Minibinder design against a NAC domain-containing protein from Pentapetalae

Target sequence: MAPENMSISVNGQSQVPPGFRFHPTEEELLQYYLKKKVSNQSIDLDVIRDVDLNKLEPWDIQEKCKIGTTPQNDWYFFSHKDKKYPTGTRTNRATAAGFWKATGRDKVISSNCRRIGMRKTLVFYKGRAPHGQKSDWIMHEYRLDDNNTSNCICCAEVSTNFE

Starting binder: QEERIVTLTREEVYEALEYLRKRIKRFKEQVNSGSPEALEYREFYKRNLKRASAFFLKVLTKAYRVGIISEEEFEKRLNDFLSILQ

Predicted structure:
């Protein structure tokens, strides 16, 4: 009698169907996915959604960017870079429940000893600035060095309880 | 980096094999293409052709070893896979 199920391990290097894990490298995020997005080129794998970060809470991003049925600890999406107005002190990252706040310095991302883009790290706070309560939600926002595009690709993540 | 165990039903095994076959064929076509777009992303296509091929073989071999697919079907799918990579 043939078995009904089998188990198999997957990792971030696997090319996998929907319902498996999706783990591009930072180079792939910038040099393939984001580059194709800003160039209006077709992407063969339809797993990266567009998200308006002012309209969705982190937990809504989790559901909208879910790939298949397998539990995820990170979620990938296209969005737009935070706008700066003449004051430079406020961001467009506020939501109904809270706000994303940049933390640390922006990091240069390189490939083959060549700079290919930048990564900004943000933490979500519940409530209103400046008195928000820090959450476990972290977002990495990747941008190309081309200053003429607002497009970015993002990875949101949260710590799990399984540790 | 992190490995996860995914449990596939018999039907999902067949779906995964077909999906991976299509991806491998597409990646191989892009690797062999002379178009400007294919040349621009050639290293991405080559890397992912290798990844998809490795995972296809992993699924195929496991499905055969656990008895989901017959020896005849294993050989047929393996030969088809090898012909795509030719």
């Amino acid at each position: 009698m043939a078995p009904e199920n089998m188990s198999i391990s997957v990792n971030g290097q696997s090319q996998v169907p929907p319902g498996f894990r999706f783990h591009p490298t930072e180079e792939e995020l910038l040099q393939y996915y984001l580059k194709k997005k800003v160039s209006n080129q077709s992407i063969d794998l339809d797993v990266i959604r567009d998200v308006d970060l002012n309209k969705l809470e982190p937990w809504d991003i989790q559901e909208k960017c879910k790939i298949g049925t397998t539990p995820q600890n990170d979620w990938y999406f296209f969005s737009h870079k935070d706008k700066k107005y003449p004051t430079g002190t406020r961001t467009n990252r506020a939501t109904a429940a809270g706000f994303w706040k940049a933390t640390g310095r922006d990091k240069v991302i390189s490939s083959n000893c060549r700079r290919i883009g930048m990564r900004k790290t943000l933490v979500f706070y519940k409530g209103r600035a400046p008195h928000g309560q820090k959450s476990d939600w972290i977002m990495h926002e990747y941008r190309l060095d081309d200053n003429n595009t607002s497009n970015c690709i993002c990875c949101a993540e949260v710590s799990t309880n399984f540790e | 980096q992190e490995e996860r165990i995914v449990t596939l039903t018999r039907e999902e095994v067949y779906e995964a094999l077909e999906y991976l076959r299509k991806r491998i064929k597409r990646f191989k076509e892009q690797v062999n293409s002379g178009s400007p777009e294919a040349l621009e992303y050639r290293e991405f296509y080559k890397r992912n052709l290798k990844r998809a091929s490795a995972f296809f073989l992993k699924v195929l071999t496991k499905a055969y070893r656990v008895g989901i697919i017959s020896e005849e079907e294993f050989e047929k799918r393996l030969n088809d896979f090898l012909s795509i990579l030719q």

All structures here are computed, and the effect of each substitution is inferred from a prediction of the interface rather than measured.

Step 1. R51Y/G67V comes out far behind the starting binder in the prediction. Arg51, in the binder's third helix, had hydrogen-bonded to the backbone of target Gln13 and paired with Glu28, while loop residue Gly67 lay at the fringe. The variant cannot be placed reliably on the target. A bulky ring at 51 or lost loop flexibility at 67 could be responsible.

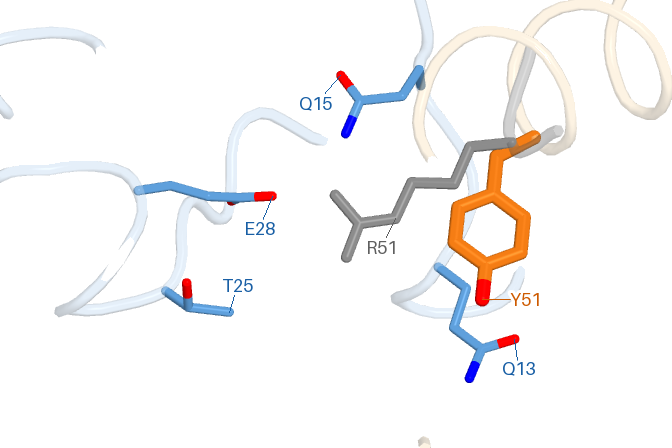
R51Y near target Gln13, Gln15 and Glu28, with the old side chain gray, the new one orange and target residues blue. Dashes in these pictures mark polar contacts in a single prediction; the text goes by what most predictions agree on, which may be fewer bonds.

Step 2. I5V/Y19F finishes about level with the parent sequence, still the starting binder. Val5, in the first helix, only grazes target Ser9, where isoleucine had rested. In the second helix, Phe19 keeps tyrosine's contacts with target Val16, Pro17 and Pro18 and adds Leu45, suggesting that the hydroxyl matters little here. Neither substitution is kept.

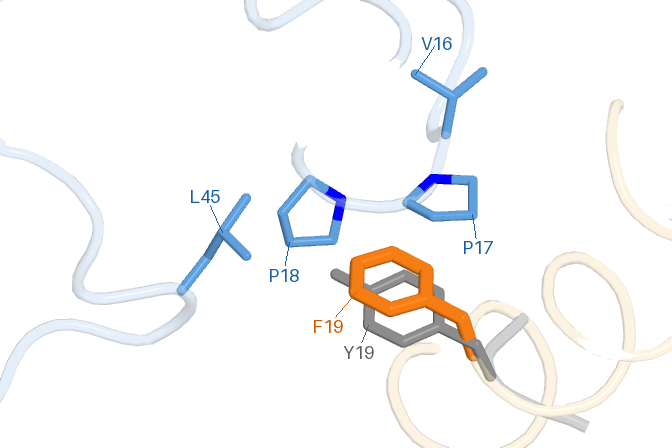
Y19F with target Val16, Pro17, Pro18 and Leu45.

Step 3. R4Y/Q30K/Y41F comes out ahead and becomes the parent sequence. Binder Arg4 had placed its positive charge beside target Arg21. Tyr4 keeps the backbone pairing with target Val10, lies against Val10 and Arg21, and hydrogen-bonds to the Arg21 backbone. Phe41 still covers target Tyr32, Lys35 and Lys36 but loses Gln41, and position 30 makes no lasting contact either way. Relief of charge repulsion is a plausible contributor, though no substitution is tested alone.

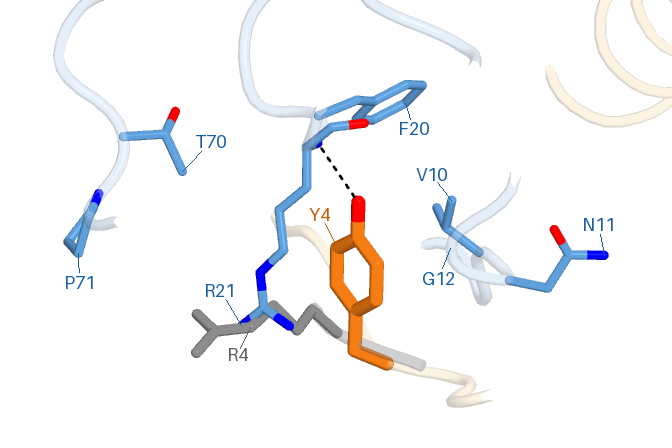
R4Y with target Val10, Phe20 and Arg21.

Step 4. With Q1M/A16L, the design falls behind. Met1 settles against target Asn11, Gly12 and Gln13, and Leu16 reaches Pro17, which alanine had only brushed. Elsewhere, binder Glu3, Phe55 and Ala63 lose contacts, so the larger side chains may gain their packing at the expense of the overall fit.

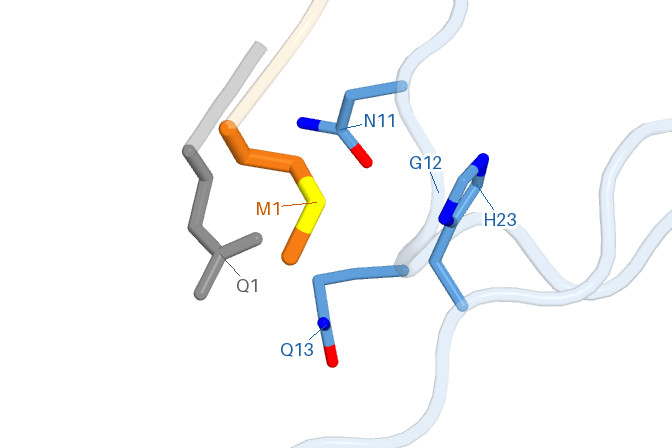
Q1M with target Asn11, Gly12 and Gln13.

Step 5. A16V/Y19W/L20F moves ahead in the prediction, and all three substitutions are carried forward. They cluster in the second helix, facing the target's proline-rich loop. Val16 remains marginal, Trp19 stays on target Pro17 while giving up target Val16, and binder Phe20 reaches Pro17, where leucine had only skimmed Gln15. Aromatic faces pack well against proline rings, which may explain the gain.

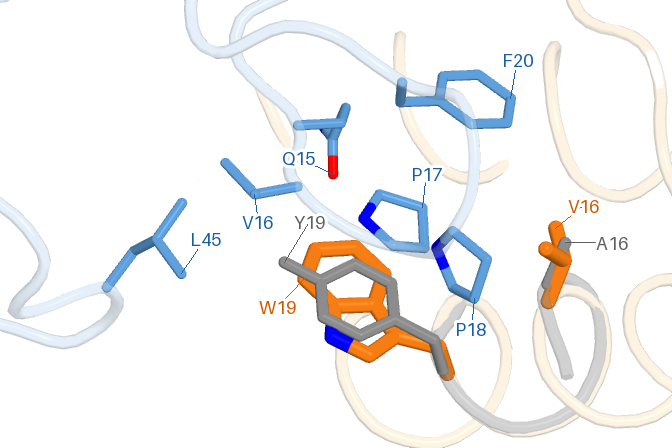
Y19W and A16V with target Val16, Pro17 and Pro18.

Step 6. Y4R/W19Y/A52N comes out behind. Arg4 again puts like charge beside target Arg21 and loses tyrosine's hydrogen bond to that residue's backbone. Tyr19 still meets target Pro17, and Asn52, in the third helix, adds contact with Gln15. The result fits a preference for tyrosine at 4, although the other changes may share the cost.

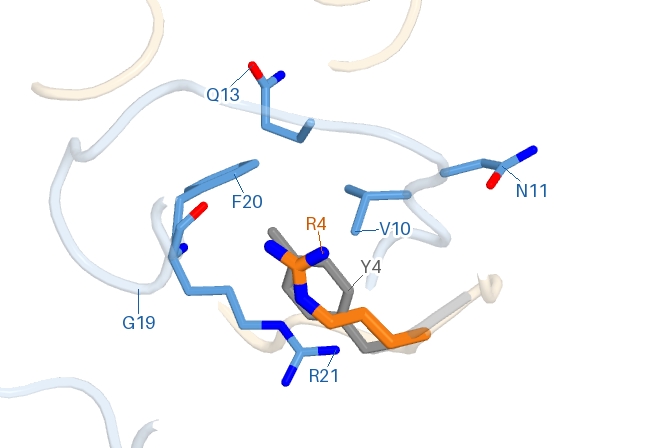
Y4R with target Val10, Phe20 and Arg21.

Step 7. T9S/I68F leaves the prediction essentially unchanged and is not retained. Both positions lie in binder loops. Ser9 is as peripheral as threonine was, while Phe68 extends isoleucine's contacts with target Pro3 and Met6 to Glu4 and Asn5. Extra coverage of the target's N-terminal tail appears to bring little.

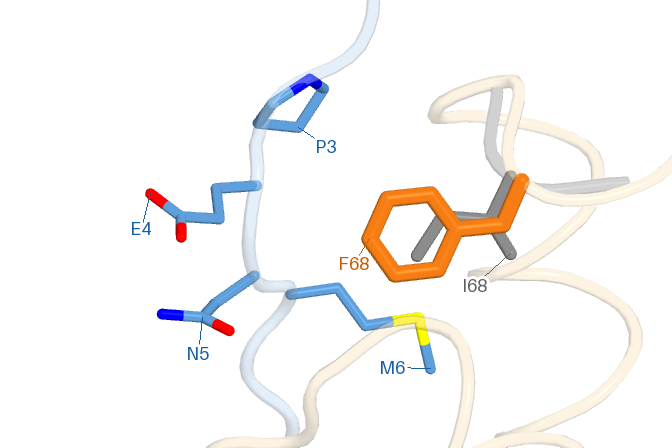
I68F with target Pro3, Glu4, Asn5 and Met6.

Step 8. The prediction puts L8F/K62Q behind the parent sequence. Binder Leu8, in a loop, had paired its backbone with target Met6, and Lys62, in the third helix, had leaned on the same residue. Neither replacement holds a contact. The larger ring at 8 may disturb the backbone alignment, or glutamine may be too short to replace lysine's packing.

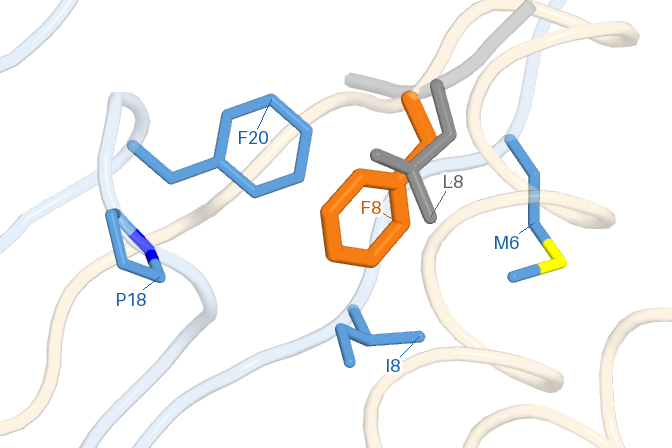
L8F with target Met6, Ile8 and Phe20.

Step 9. E15R/Y45H lands far behind. Glu15, in the second helix, had rested against target Pro18, but arginine finds no stable partner. In the third helix, His45 only grazes target Tyr32, where tyrosine had packed, and binder Asn48 loses its hydrogen bond to Glu28. A smaller, more polar ring probably covers Tyr32 less well, though the charge reversal could also matter.

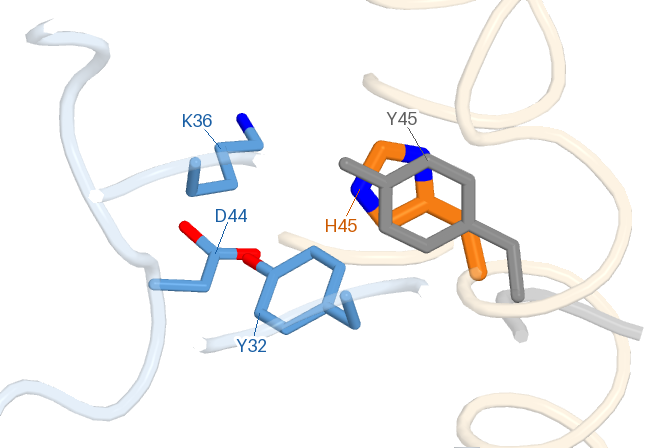
Y45H with target Tyr32, Lys36 and Asp44.

Step 10. W19Y/F20L/A52N also trails by a wide margin. Tyr19 contacts target Val16 and Pro17, and Asn52 just brushes Gln15, but Leu20 loses phenylalanine's hold on Pro17. Step 6 shared the changes at 19 and 52 and fell less, which hints that the ring at 20 matters, although the variants also differ at 4.

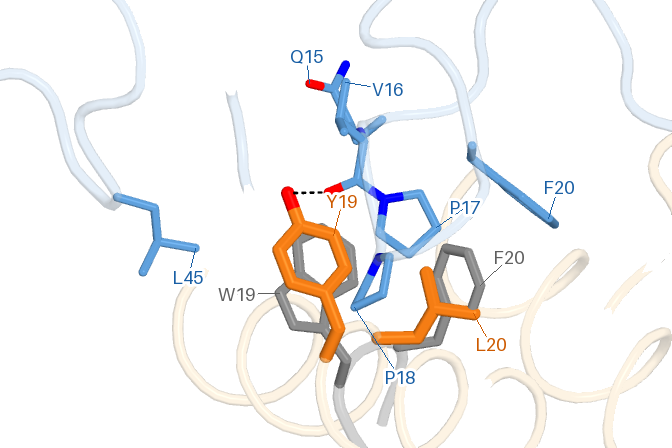
W19Y and F20L with target Gln15, Val16 and Pro17.

Step 11. V6S/R51Q comes out ahead, giving a new parent sequence. Binder Val6 had paired its backbone with target Ile8 and packed against Val10, Gly19 and Phe20, while Arg51 had formed a salt bridge with Glu28. Neither new residue keeps a contact, and the binder repositions: Trp19 gains target Leu45, and Tyr4 moves from Arg21 to Pro18 and Gly19. Local losses cannot explain the improvement, which may come from the new arrangement as a whole.

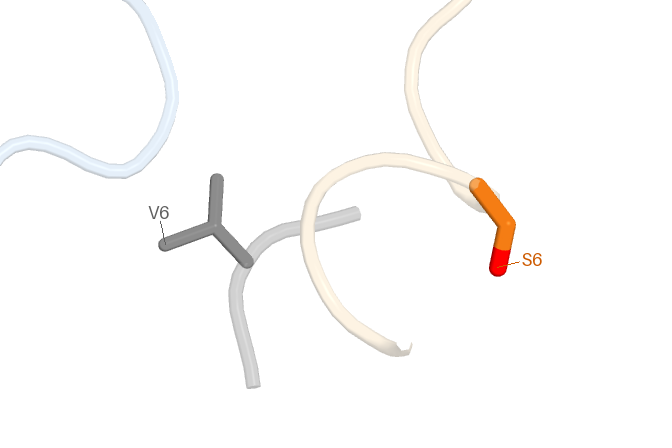
V6S, with the old binder overlaid on the new pose and no target residue near enough to draw.

Step 12. For E15Q/V16T/E37A, the prediction comes out behind. Gln15 loses target Pro18, and the more polar Thr16 moves from Pro18 to Pro17. At the start of the third helix, alanine cannot maintain Glu37's salt bridge to target Lys36. Binder Glu40 picks up Lys35, but this apparently does not offset the losses.

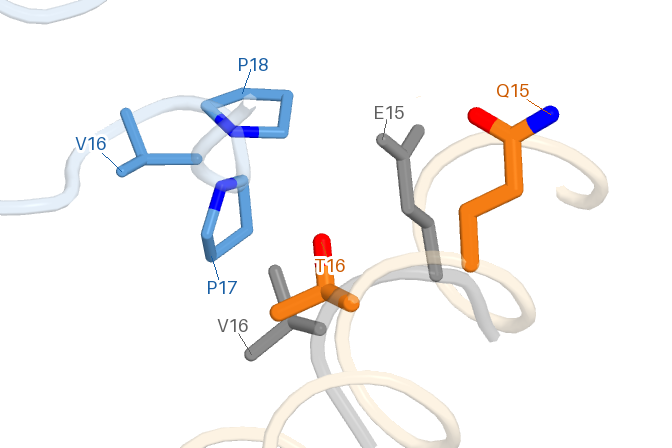
V16T and E15Q with target Val16, Pro17 and Pro18.

Step 13. E15D/E37K/F41V drops far behind the parent sequence. The shorter Asp15 leaves target Pro18, Lys37 puts a positive charge where glutamate had paired with Lys36, and Val41 loses all of phenylalanine's packing on Tyr32, Lys35 and Lys36. The binder shifts, and its Arg23 separates from target Asp44. Removing both charge complementarity and ring coverage probably undermines the fit to this lysine-bearing helix.

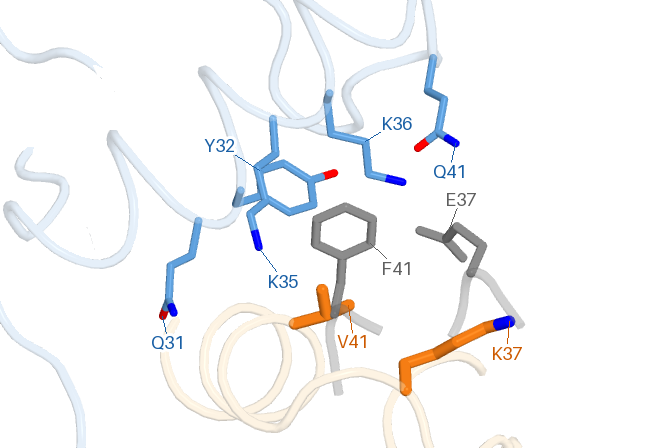
F41V and E37K with target Tyr32, Lys35 and Lys36.

Step 14. Y4Q/R23I/E40W comes out well behind. Gln4 loses tyrosine's packing on target Pro18 and Gly19, along with its hydrogen bond to the Pro18 backbone. Ile23, in the second helix, cannot replace arginine's salt bridge to Asp44. Trp40 is as marginal as glutamate was, and neighbouring Phe41 loses target Lys35. The losses at 4 and 23 are both plausible causes.

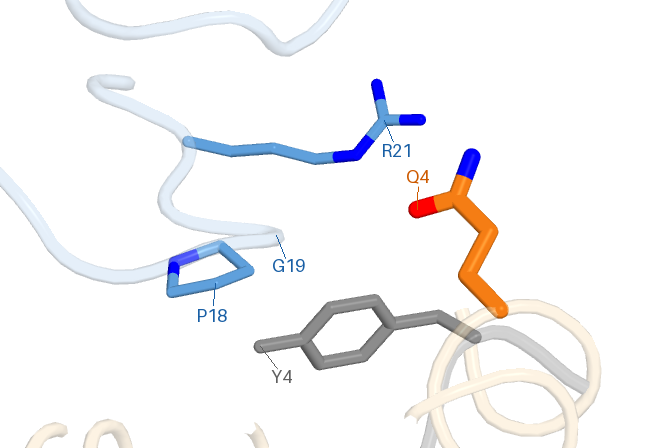
Y4Q with target Pro18, Gly19 and Arg21.

Step 15. Y4E/E37D/F41Y ends up behind in the prediction. Asp37 preserves the salt bridge to target Lys36 but not the packing, while Tyr41 keeps the ring contacts and regains a hydrogen bond to Gln41. Glu4 leaves target Pro18 and Gly19 and merely skims Thr70. Since the other two changes are conservative, losing the ring at 4 is the likeliest explanation.

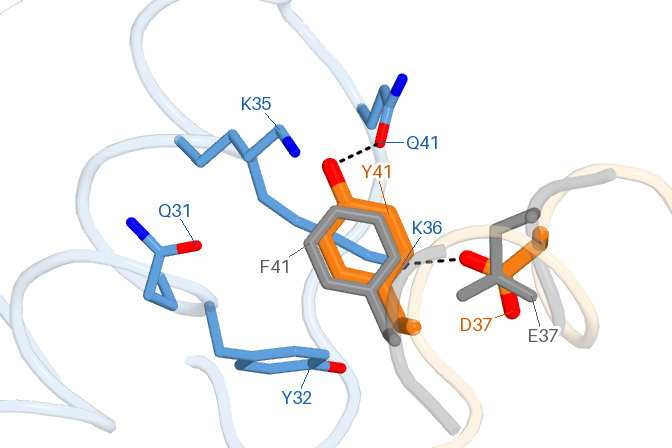
F41Y and E37D with target Tyr32, Lys35, Lys36 and Gln41.

Step 16. F44M/R47K falls a long way behind. In the third helix, Met44 touches the same target residues as phenylalanine: Glu28, Tyr32 and Tyr33. Lys47 keeps the salt bridge to Glu28 but trades Thr25 for the His23 backbone. The binder moves, with its Glu12 and Val16 leaving target Pro18. A rigid ring and arginine's broad hydrogen-bonding group may fix the orientation better than these flexible replacements.

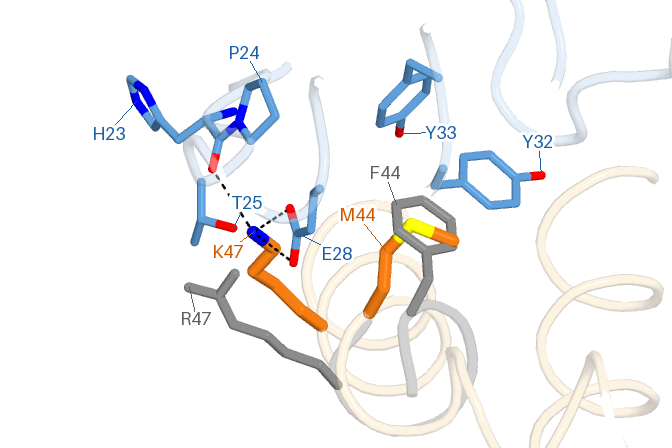
F44M and R47K with target His23, Thr25, Glu28, Tyr32 and Tyr33.

Step 17. F20L/R26G comes out behind. Binder Phe20 only grazes target Pro17 in this pose, and leucine makes no lasting contact. Gly26 removes a salt bridge to target Asp44 and may also loosen the second helix. Binder Trp19 loses target Leu45 as well, consistent with a poorer fit along that helix.

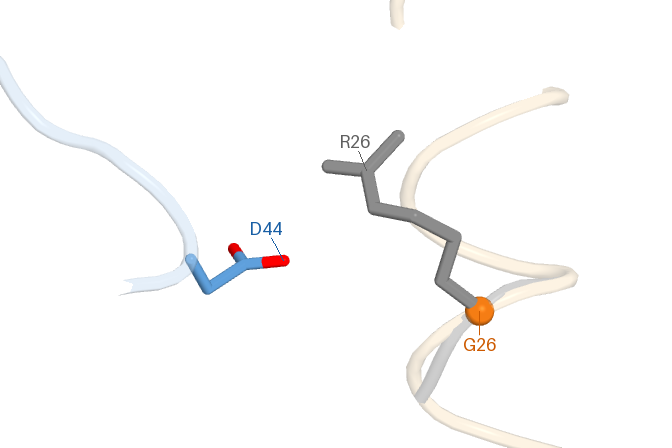
R26G with target Asp44.

The best design is the one from step 11, which comes out far ahead of the start and has a confidently predicted interface. It carries R4Y/V6S/A16V/Y19W/L20F/Q30K/Y41F/R51Q.

Final binder: QEEYISTLTREEVYEVLEWFRKRIKRFKEKVNSGSPEALEFREFYKRNLKQASAFFLKVLTKAYRVGIISEEEFEKRLNDFLSILQ

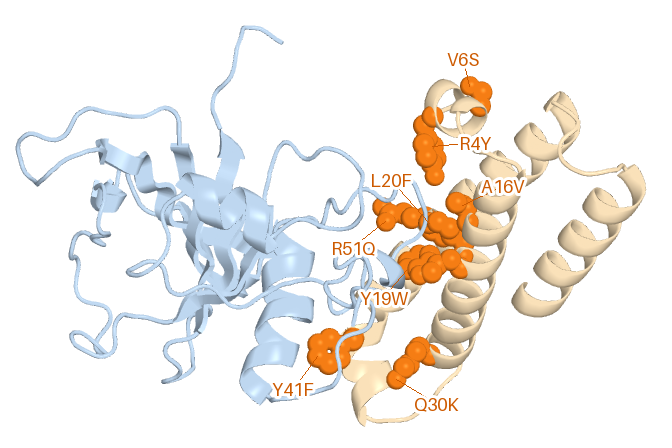
The final complex, with the target pale blue, the binder pale orange and side chains that differ from the start as orange spheres.

The predictions favor aromatic and nonpolar cover for the target loop from Pro17 to Phe20. Binder Tyr4 and Trp19 provide this and hydrogen-bond to the backbones of target Pro18 and Gln15, respectively, while binder Val16 and the side chains of Glu12 and Glu15 rest on Pro18. Phenylalanine is favored over leucine at 20 despite its slight final contact. Around target Tyr32, the predictions favor rings at binder positions 41, 44 and 45. Complementary polar groups flank these patches: binder Arg23 and Arg26 meet target Asp44, Glu37 meets Lys36, and Arg47 and Asn48 meet Glu28.

The predictions argue against charged or small polar residues at 4, replacing those rings with smaller or more flexible groups, and removing or reversing the charges facing Asp44 and Lys36. Extra packing on the target's N-terminal tail shows no predicted benefit. Because substitutions were always combined, these preferences are firmer for the patches than for any single residue.